# Changing a minibinder against an Enterococcus acyltransferase

The target was an acyltransferase from Enterococcus, possibly a single domain of the enzyme.

Target sequence: ERKKMKILNKIITTYIIPKLWCPSLLRRKLLNRIGAEIDINVEIRPNVFFNSPKIKIGSGSFINRYCKLFSAHIDSGKIIIGKNVFIGMDCLITCITHEINNEISHKRAGKNEYKSIIIEDGCWIGARVTILPGIRIRKGCIIAAGAVVTKDTCANSLYAGVPAKKIKNLTSGF

The site lay mainly on helices near the target's N terminus, where leucines, isoleucines and aromatic residues sit among positively charged side chains. Nearby strands and loops completed it. The binder was a minibinder of 70 residues with three helices.

Starting design: GLSEEEKEQFEKNFLEGDEVFPDAFPTDSPEIQRLFAELEKLLKETGDLTPEMDDIAEKILEERMEVKAQ

In silico complex, binder last:
Amino acid sequence: ERKKMKILNKIITTYIIPKLWCPSLLRRKLLNRIGAEIDINVEIRPNVFFNSPKIKIGSGSFINRYCKLFSAHIDSGKIIIGKNVFIGMDCLITCITHEINNEISHKRAGKNEYKSIIIEDGCWIGARVTILPGIRIRKGCIIAAGAVVTKDTCANSLYAGVPAKKIKNLTSGF
Amino acid sequence: GLSEEEKEQFEKNFLEGDEVFPDAFPTDSPEIQRLFAELEKLLKETGDLTPEMDDIAEKILEERMEVKAQ
């Protein structure tokens, strides 16, 4: 039944997709079979973990090893990756957080909160970058390794640090 | 064993949880380990999802519920 299919989908995204034996073409096929929107010529390396298939990846994009992508299990909180995006190793991309309980100091994490993430075309995301819920990384950005992106970016810009800050403009003609 | 309420909560946590589901746990029984191996074998052979795989996935969850109950 429908519940049984959801059990398999969870095993596919969390157990099968990361496997070294699983070729990138099979990863794309299986993800699409369970509800993802993965375009052609997308490369997903081994040890990439998805908690759900609420993800779209545009053509020519690349996700390197050890990335963890946490989209929401419901329609809000989708991860949308554009075309020709290069994502380095060990990145954390999460749509999932909690409301802050301002009034309750013994339980600061309140209700679950889900906010979509968008990485627009042509971005280069460095290794070990963290992208927080609700962030839009505009086209043509480079995010330096180790950065924590806490606010939307300007287009065609280099960002670095914790929290990530704009370092300089990049030439928009590339 | 687990009550029906506990089983429902276990399944809900599995389906809706944010955890990465790792490789087969080191403490998984030989039966659970065999079920994961069978699933991988079928995927390698078929290159697609089949009804048998749904049954295997359900058995993996059921077996883990039984271990949790102890």

All structures and effects on binding described here came from computation, not experiment. Each mutant was built on and compared with the working design, the best one up to that point. Changes always refer to the binder.

## Mutant 1

E to F at position 16, F to N at 36, L to I at 43 and L to V at 49 gave a much lower predicted affinity. E16 had made a backbone hydrogen bond to target H73, and F36 had rested against target Y15. L43 had touched target I16 and L30, and L49 target I12, L30 and R33. The mutant could not be placed reliably, but a polar group at 36 and branching near the backbone at 43 and 49 may have spoiled the hydrophobic fit.

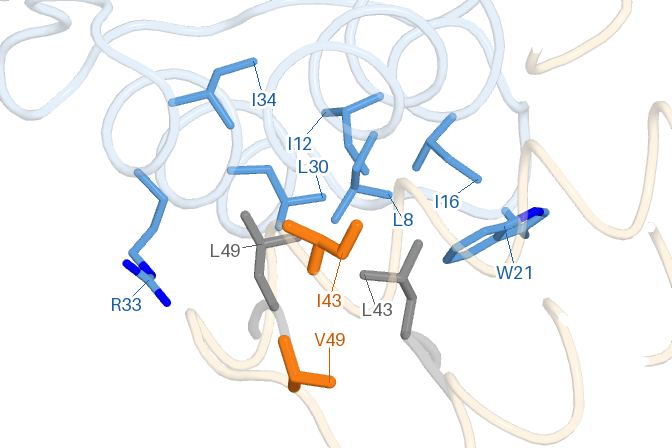
L to V at 49 and L to I at 43, overlaid on the earlier pose near target I12, I16, L30 and R33, with old side chains gray, new ones orange and target residues blue. Each close-up shows one of several predicted models, with close polar atoms joined by dashes; the text counts only contacts that most of the models share.

## Mutant 2

With F to Y at position 14, E to K at 40, M to E at 53 and A to P at 57, predicted binding was greatly reduced. F14 had lain against target I7 and K10, and E40 had hydrogen-bonded to target Y15 and W21. In helix 3, M53 and A57 had both met target L8. No dependable pose emerged. The reversed charge, the new charge beside a leucine and the helix-breaking proline were all plausible causes.

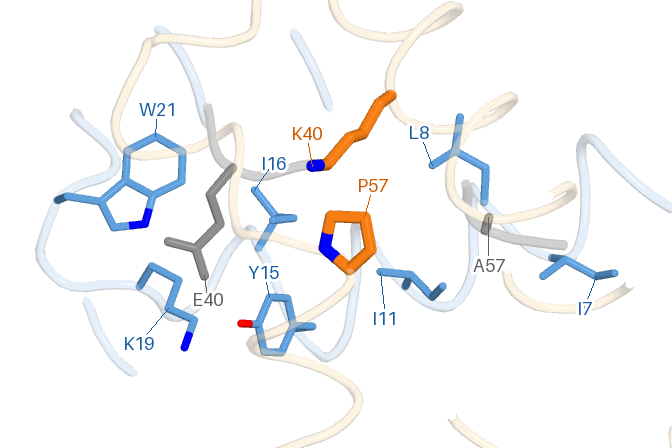
E to K at 40 and A to P at 57, overlaid on the earlier pose near target I7, L8, Y15 and W21.

## Mutant 3

The mutant carrying L to K at position 15, A to K at 24, K to E at 44 and D to F at 54 scored far below the working design. L15 had covered target I7, and K44 had leaned on target W21. D54 had only grazed target L8, while A24 had no lasting contact. The new arrangement was uncertain, though charge beside I7 or a shorter, acidic side chain beside W21 could have been costly.

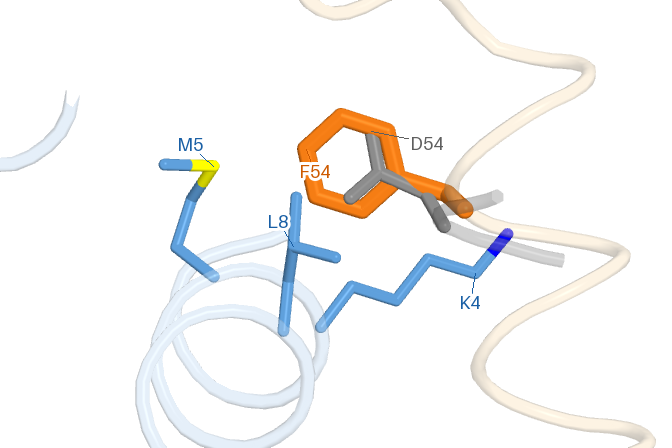
D to F at 54, with target K4, M5 and L8.

## Mutant 4

Predicted affinity was lower after P to E at position 22 and A to S at 57. Neither residue at loop position 22 touched the target consistently. S57 kept alanine's contacts with target I7 and L8, but binder V20 lost target K68 and F70. Removing proline may have loosened the loop, or the serine hydroxyl may have suited its nonpolar neighbours poorly.

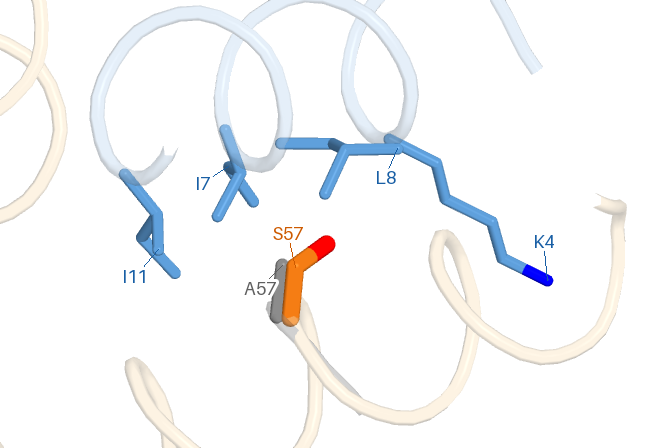
A to S at 57, with target I7, L8 and I11.

## Mutant 5

E to R at position 40 and D to M at 54 sharply reduced predicted binding, and left no trustworthy pose. Glutamate can accept hydrogen bonds from the hydroxyl of target Y15 and the ring NH of target W21, whereas arginine is a donor. With mutant 2, this suggested that position 40 disfavors positive charge, although replacing D54 at the edge of target L8 may also have mattered.

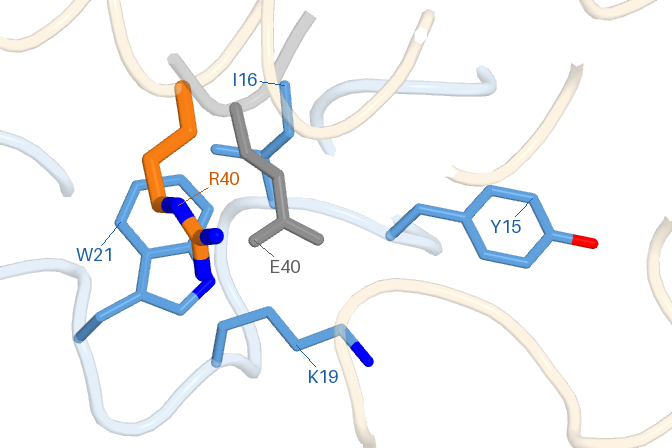
E to R at 40, with target Y15, K19 and W21.

## Mutant 6

N to D at position 13, F to Y at 25, G to Q at 47 and D to E at 54 gave a higher predicted affinity. Positions 13 and 25 had no stable target contact before or after. Q47 kept glycine's backbone hydrogen bond to target K29 and added contact with target L26. Where D54 had only brushed target L8, E54 lay along target K4, M5 and L8 and formed a salt bridge with target R2.

Binder L43 also reached target I12, and binder D55 paired with target K4, while binder V20 lost target K68 and F70. Glutamate's extra carbon probably helped it reach across this partly greasy, partly basic surface, but no change was tested alone. All four were carried into the new working design.

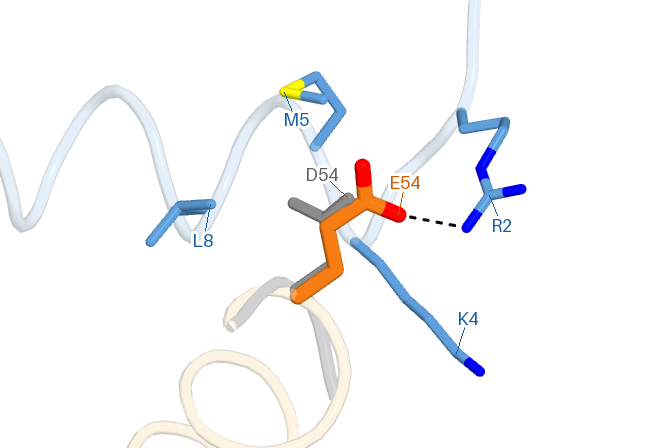
D to E at 54, with target R2, K4, M5 and L8.

## Mutant 7

After I to K at position 60 and L to F at 61, the mutant scored far below the working design. These helix 3 residues had touched target I11 and I7, respectively. The mutant's position on the target was unresolved. Lysine may have brought a charge into a hydrophobic contact, or the phenyl ring may have crowded it.

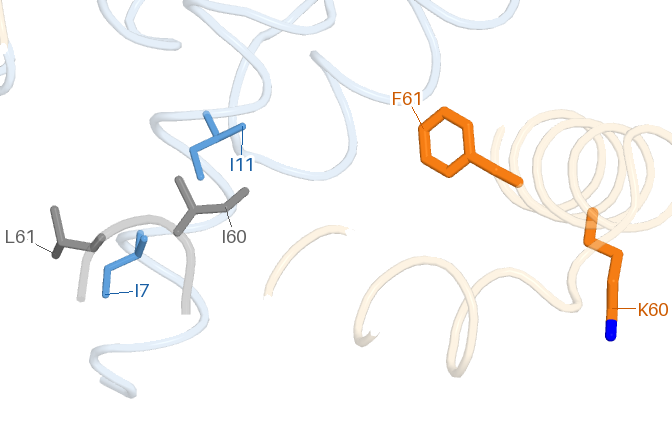
L to F at 61 and I to K at 60, overlaid on the earlier pose with target I7 and I11.

## Mutant 8

Predicted binding was strongly reduced by L to H at position 15, D to L at 23, L to Y at 49 and E to A at 58. L15 had contacted target K6 and I7, D23 had touched target Y15, and E58 had formed a salt bridge with target K4. L49 had nestled among target I12, L30 and R33, where tyrosine may be too bulky. Without a credible pose, these effects could not be separated.

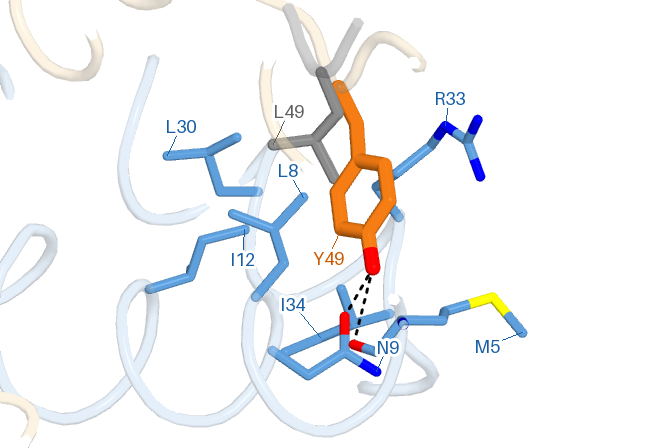
L to Y at 49, with target L8, I12, L30 and R33.

## Mutant 9

D to P at position 55 with L to F at 61 led to a lower predicted affinity. F61 still touched target I7, but P55 lost aspartate's salt bridge to target K4. Binder E54 lost target K4 and M5, and binder Q47 lost target L26, although binder E16 gained contact with target H73. Proline may have distorted helix 3. Because F61 allowed a pose here, K60 became the likelier cause of the larger drop in mutant 7.

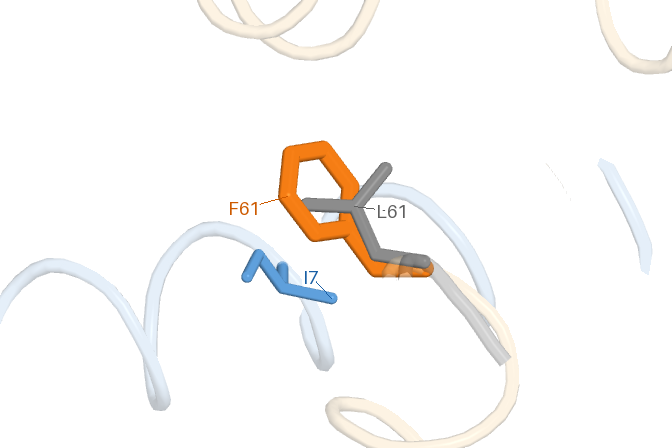
L to F at 61, with target I7.

## Mutant 10

Combining L to M at position 15, E to Q at 40, E to A at 58 and L to A at 61 gave a far lower predicted affinity. Both leucines had contacted target I7, which alanine would struggle to cover. The changes also removed the negative charges facing target Y15 and W21 (from E40) and target K4 (from E58). No convincing complex was modelled, so it remained unclear whether neutral glutamine alone could serve at 40.

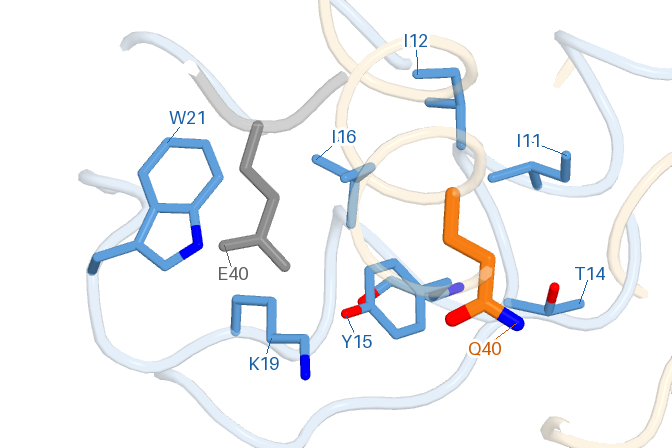
E to Q at 40, overlaid on the earlier pose near target Y15, I16 and W21.

## Mutant 11

E to Y at position 11, F to V at 21, A to F at 57 and L to W at 61 produced a mutant that scored well below the working design. E11 had formed a salt bridge with target K3, while F21 had no persistent contact in the working design. A57 had sat against target I7 and L8, and L61 against I7. The pose was indeterminate, but large rings at 57 and 61 could have held helix 3 away from the target.

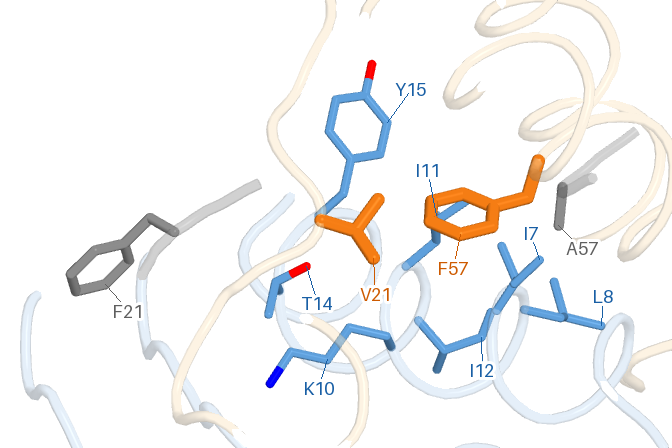
A to F at 57 and F to V at 21, overlaid on the earlier pose near target I7, L8, T14 and Y15.

## Mutant 12

For F to T at position 14 and Q to E at 47, predicted binding was greatly reduced. F14 had spread across target I7 and K10, a surface that small, polar threonine would cover poorly. Q47 had touched target L26 and bonded to target K29 through its backbone. Glutamate could in principle keep that bond, which cast more suspicion on position 14, but there was no reliable pose to check.

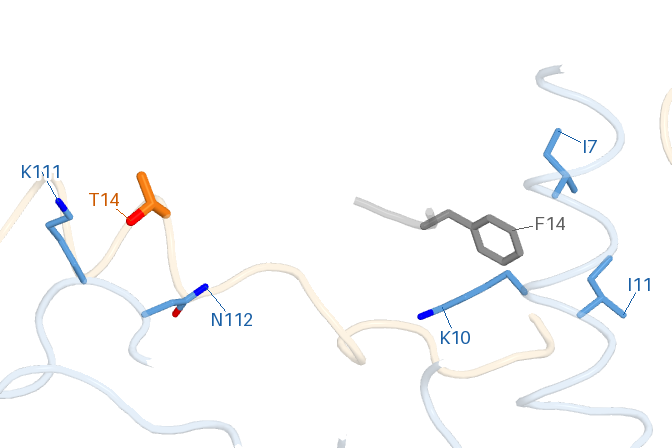
F to T at 14, overlaid on the earlier pose near target I7, K10 and I11.

## Mutant 13

F to L at position 36 and K to L at 44 left predicted binding essentially unchanged. L36 retained the contact with target Y15, L44 retained that with target W21, and binder V20 regained target F70. Leucine apparently supplied enough nonpolar surface to stand in for both the phenyl ring and lysine's carbon chain. Neither change was carried forward.

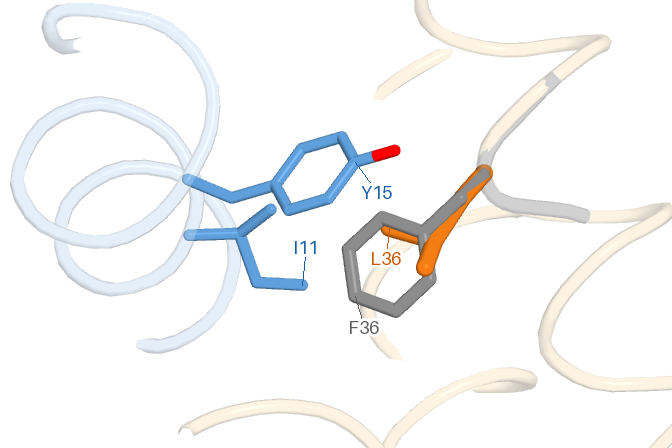
F to L at 36, with target I11 and Y15.

## Mutant 14

Predicted affinity was much lower with L to Y at position 43 and E to V at 54. L43 had fitted among target I12, I16 and L30, perhaps too snugly for tyrosine. Valine lacked the reach and charge with which E54 had met target R2, K4, M5 and L8. Either could explain the outcome, and the mutant's new contacts could not be established.

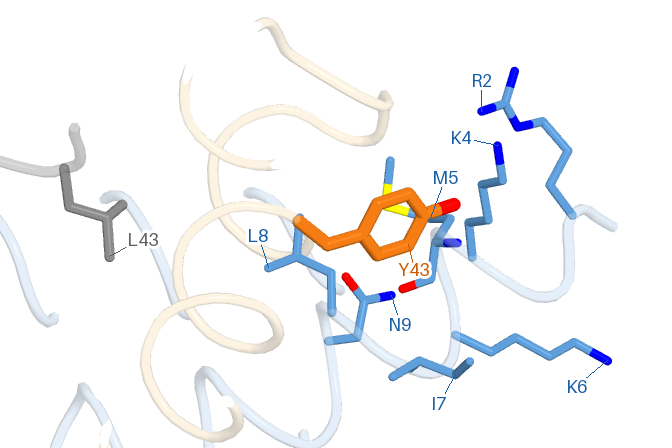
L to Y at 43, overlaid on the earlier pose with target R2 and K4 through N9.

## Mutant 15

With E to P at position 16, F to L at 21, K to V at 44 and A to P at 57, the mutant scored far below the working design. E16 had merely skimmed target H73, and F21 had no regular partner. K44 had touched target W21, and A57 target I7 and L8. The binding mode was uncertain. Proline lacks the backbone NH that a helix relies on, so disruption of helix 1 or 3 was a reasonable guess.

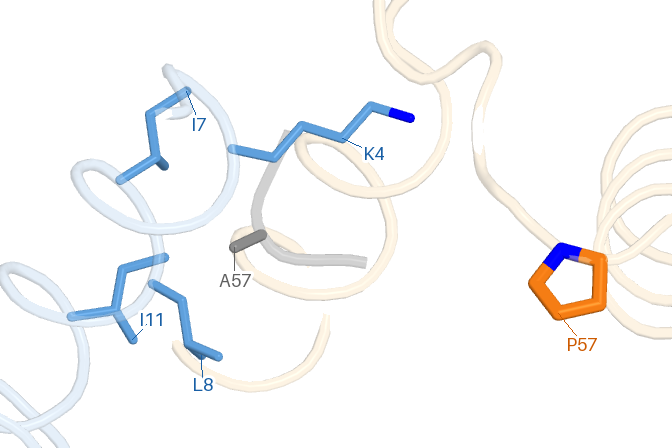
A to P at 57, with target I7, L8 and I11.

## Mutant 16

S to D at position 29 and R to M at 64 improved predicted binding. Loop position 29 made no sustained target contact in either form. R64 had made none either, but M64 settled against target Y15, probably because a flexible, nonpolar side chain suits that ring.

Elsewhere in the binder, D18 gained a hydrogen bond to target N112, E19 reached target F70, and F36 reached target I11. Binder E40 gave up its contact and hydrogen bond with target Y15 but kept target W21. The gain could not be assigned to one change, and both were kept.

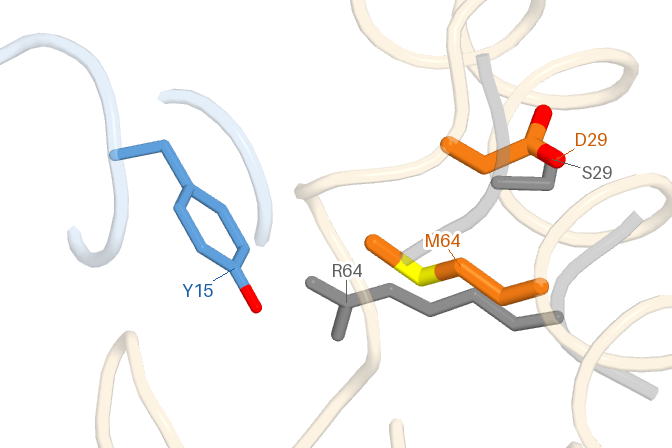
R to M at 64 and S to D at 29, with target Y15.

## The final design

Mutant 16 was the best overall, with a confidently modelled interface and a much higher predicted affinity than the start. It carried D13, Y25, Q47 and E54 from mutant 6, plus D29 and M64.

Final design: GLSEEEKEQFEKDFLEGDEVFPDAYPTDDPEIQRLFAELEKLLKETQDLTPEMEDIAEKILEEMMEVKAQ

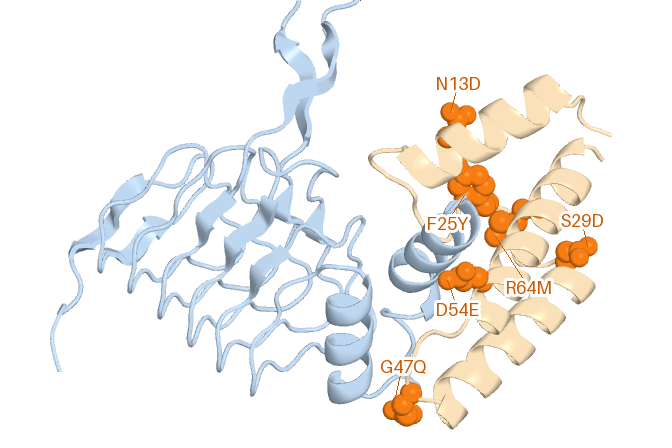
The final complex, with the target pale blue, the binder pale orange and side chains that differ from the start as orange spheres.

## What this target wants from a binder

The predictions favored hydrophobic cover for the target's helices. Binder F14, L15, M53, A57, I60 and L61 covered the strip formed by target I7, L8 and I11, with a small residue apparently suiting 57. Leucines at 43 and 49 fitted around target I12 and L30. Binder F36 and M64 flanked target Y15, and leucine was tolerated at 36 and 44 together.

Around this core, the predictions favored acidic side chains: binder E11 by target K3, E54, D55 and E58 around target K4, D48 by target R33, and E40 hydrogen-bonded to target W21. In the loops, binder Q47 reached target L26 and K29, and binder D18 bonded to target N51, N112 and Y114.

The predictions argued against proline in the helices, new charges within the hydrophobic contacts, bulky rings at 43, 49 or 57, and replacing E40. Every mutant carried several changes, so these preferences remain inferences about individual positions.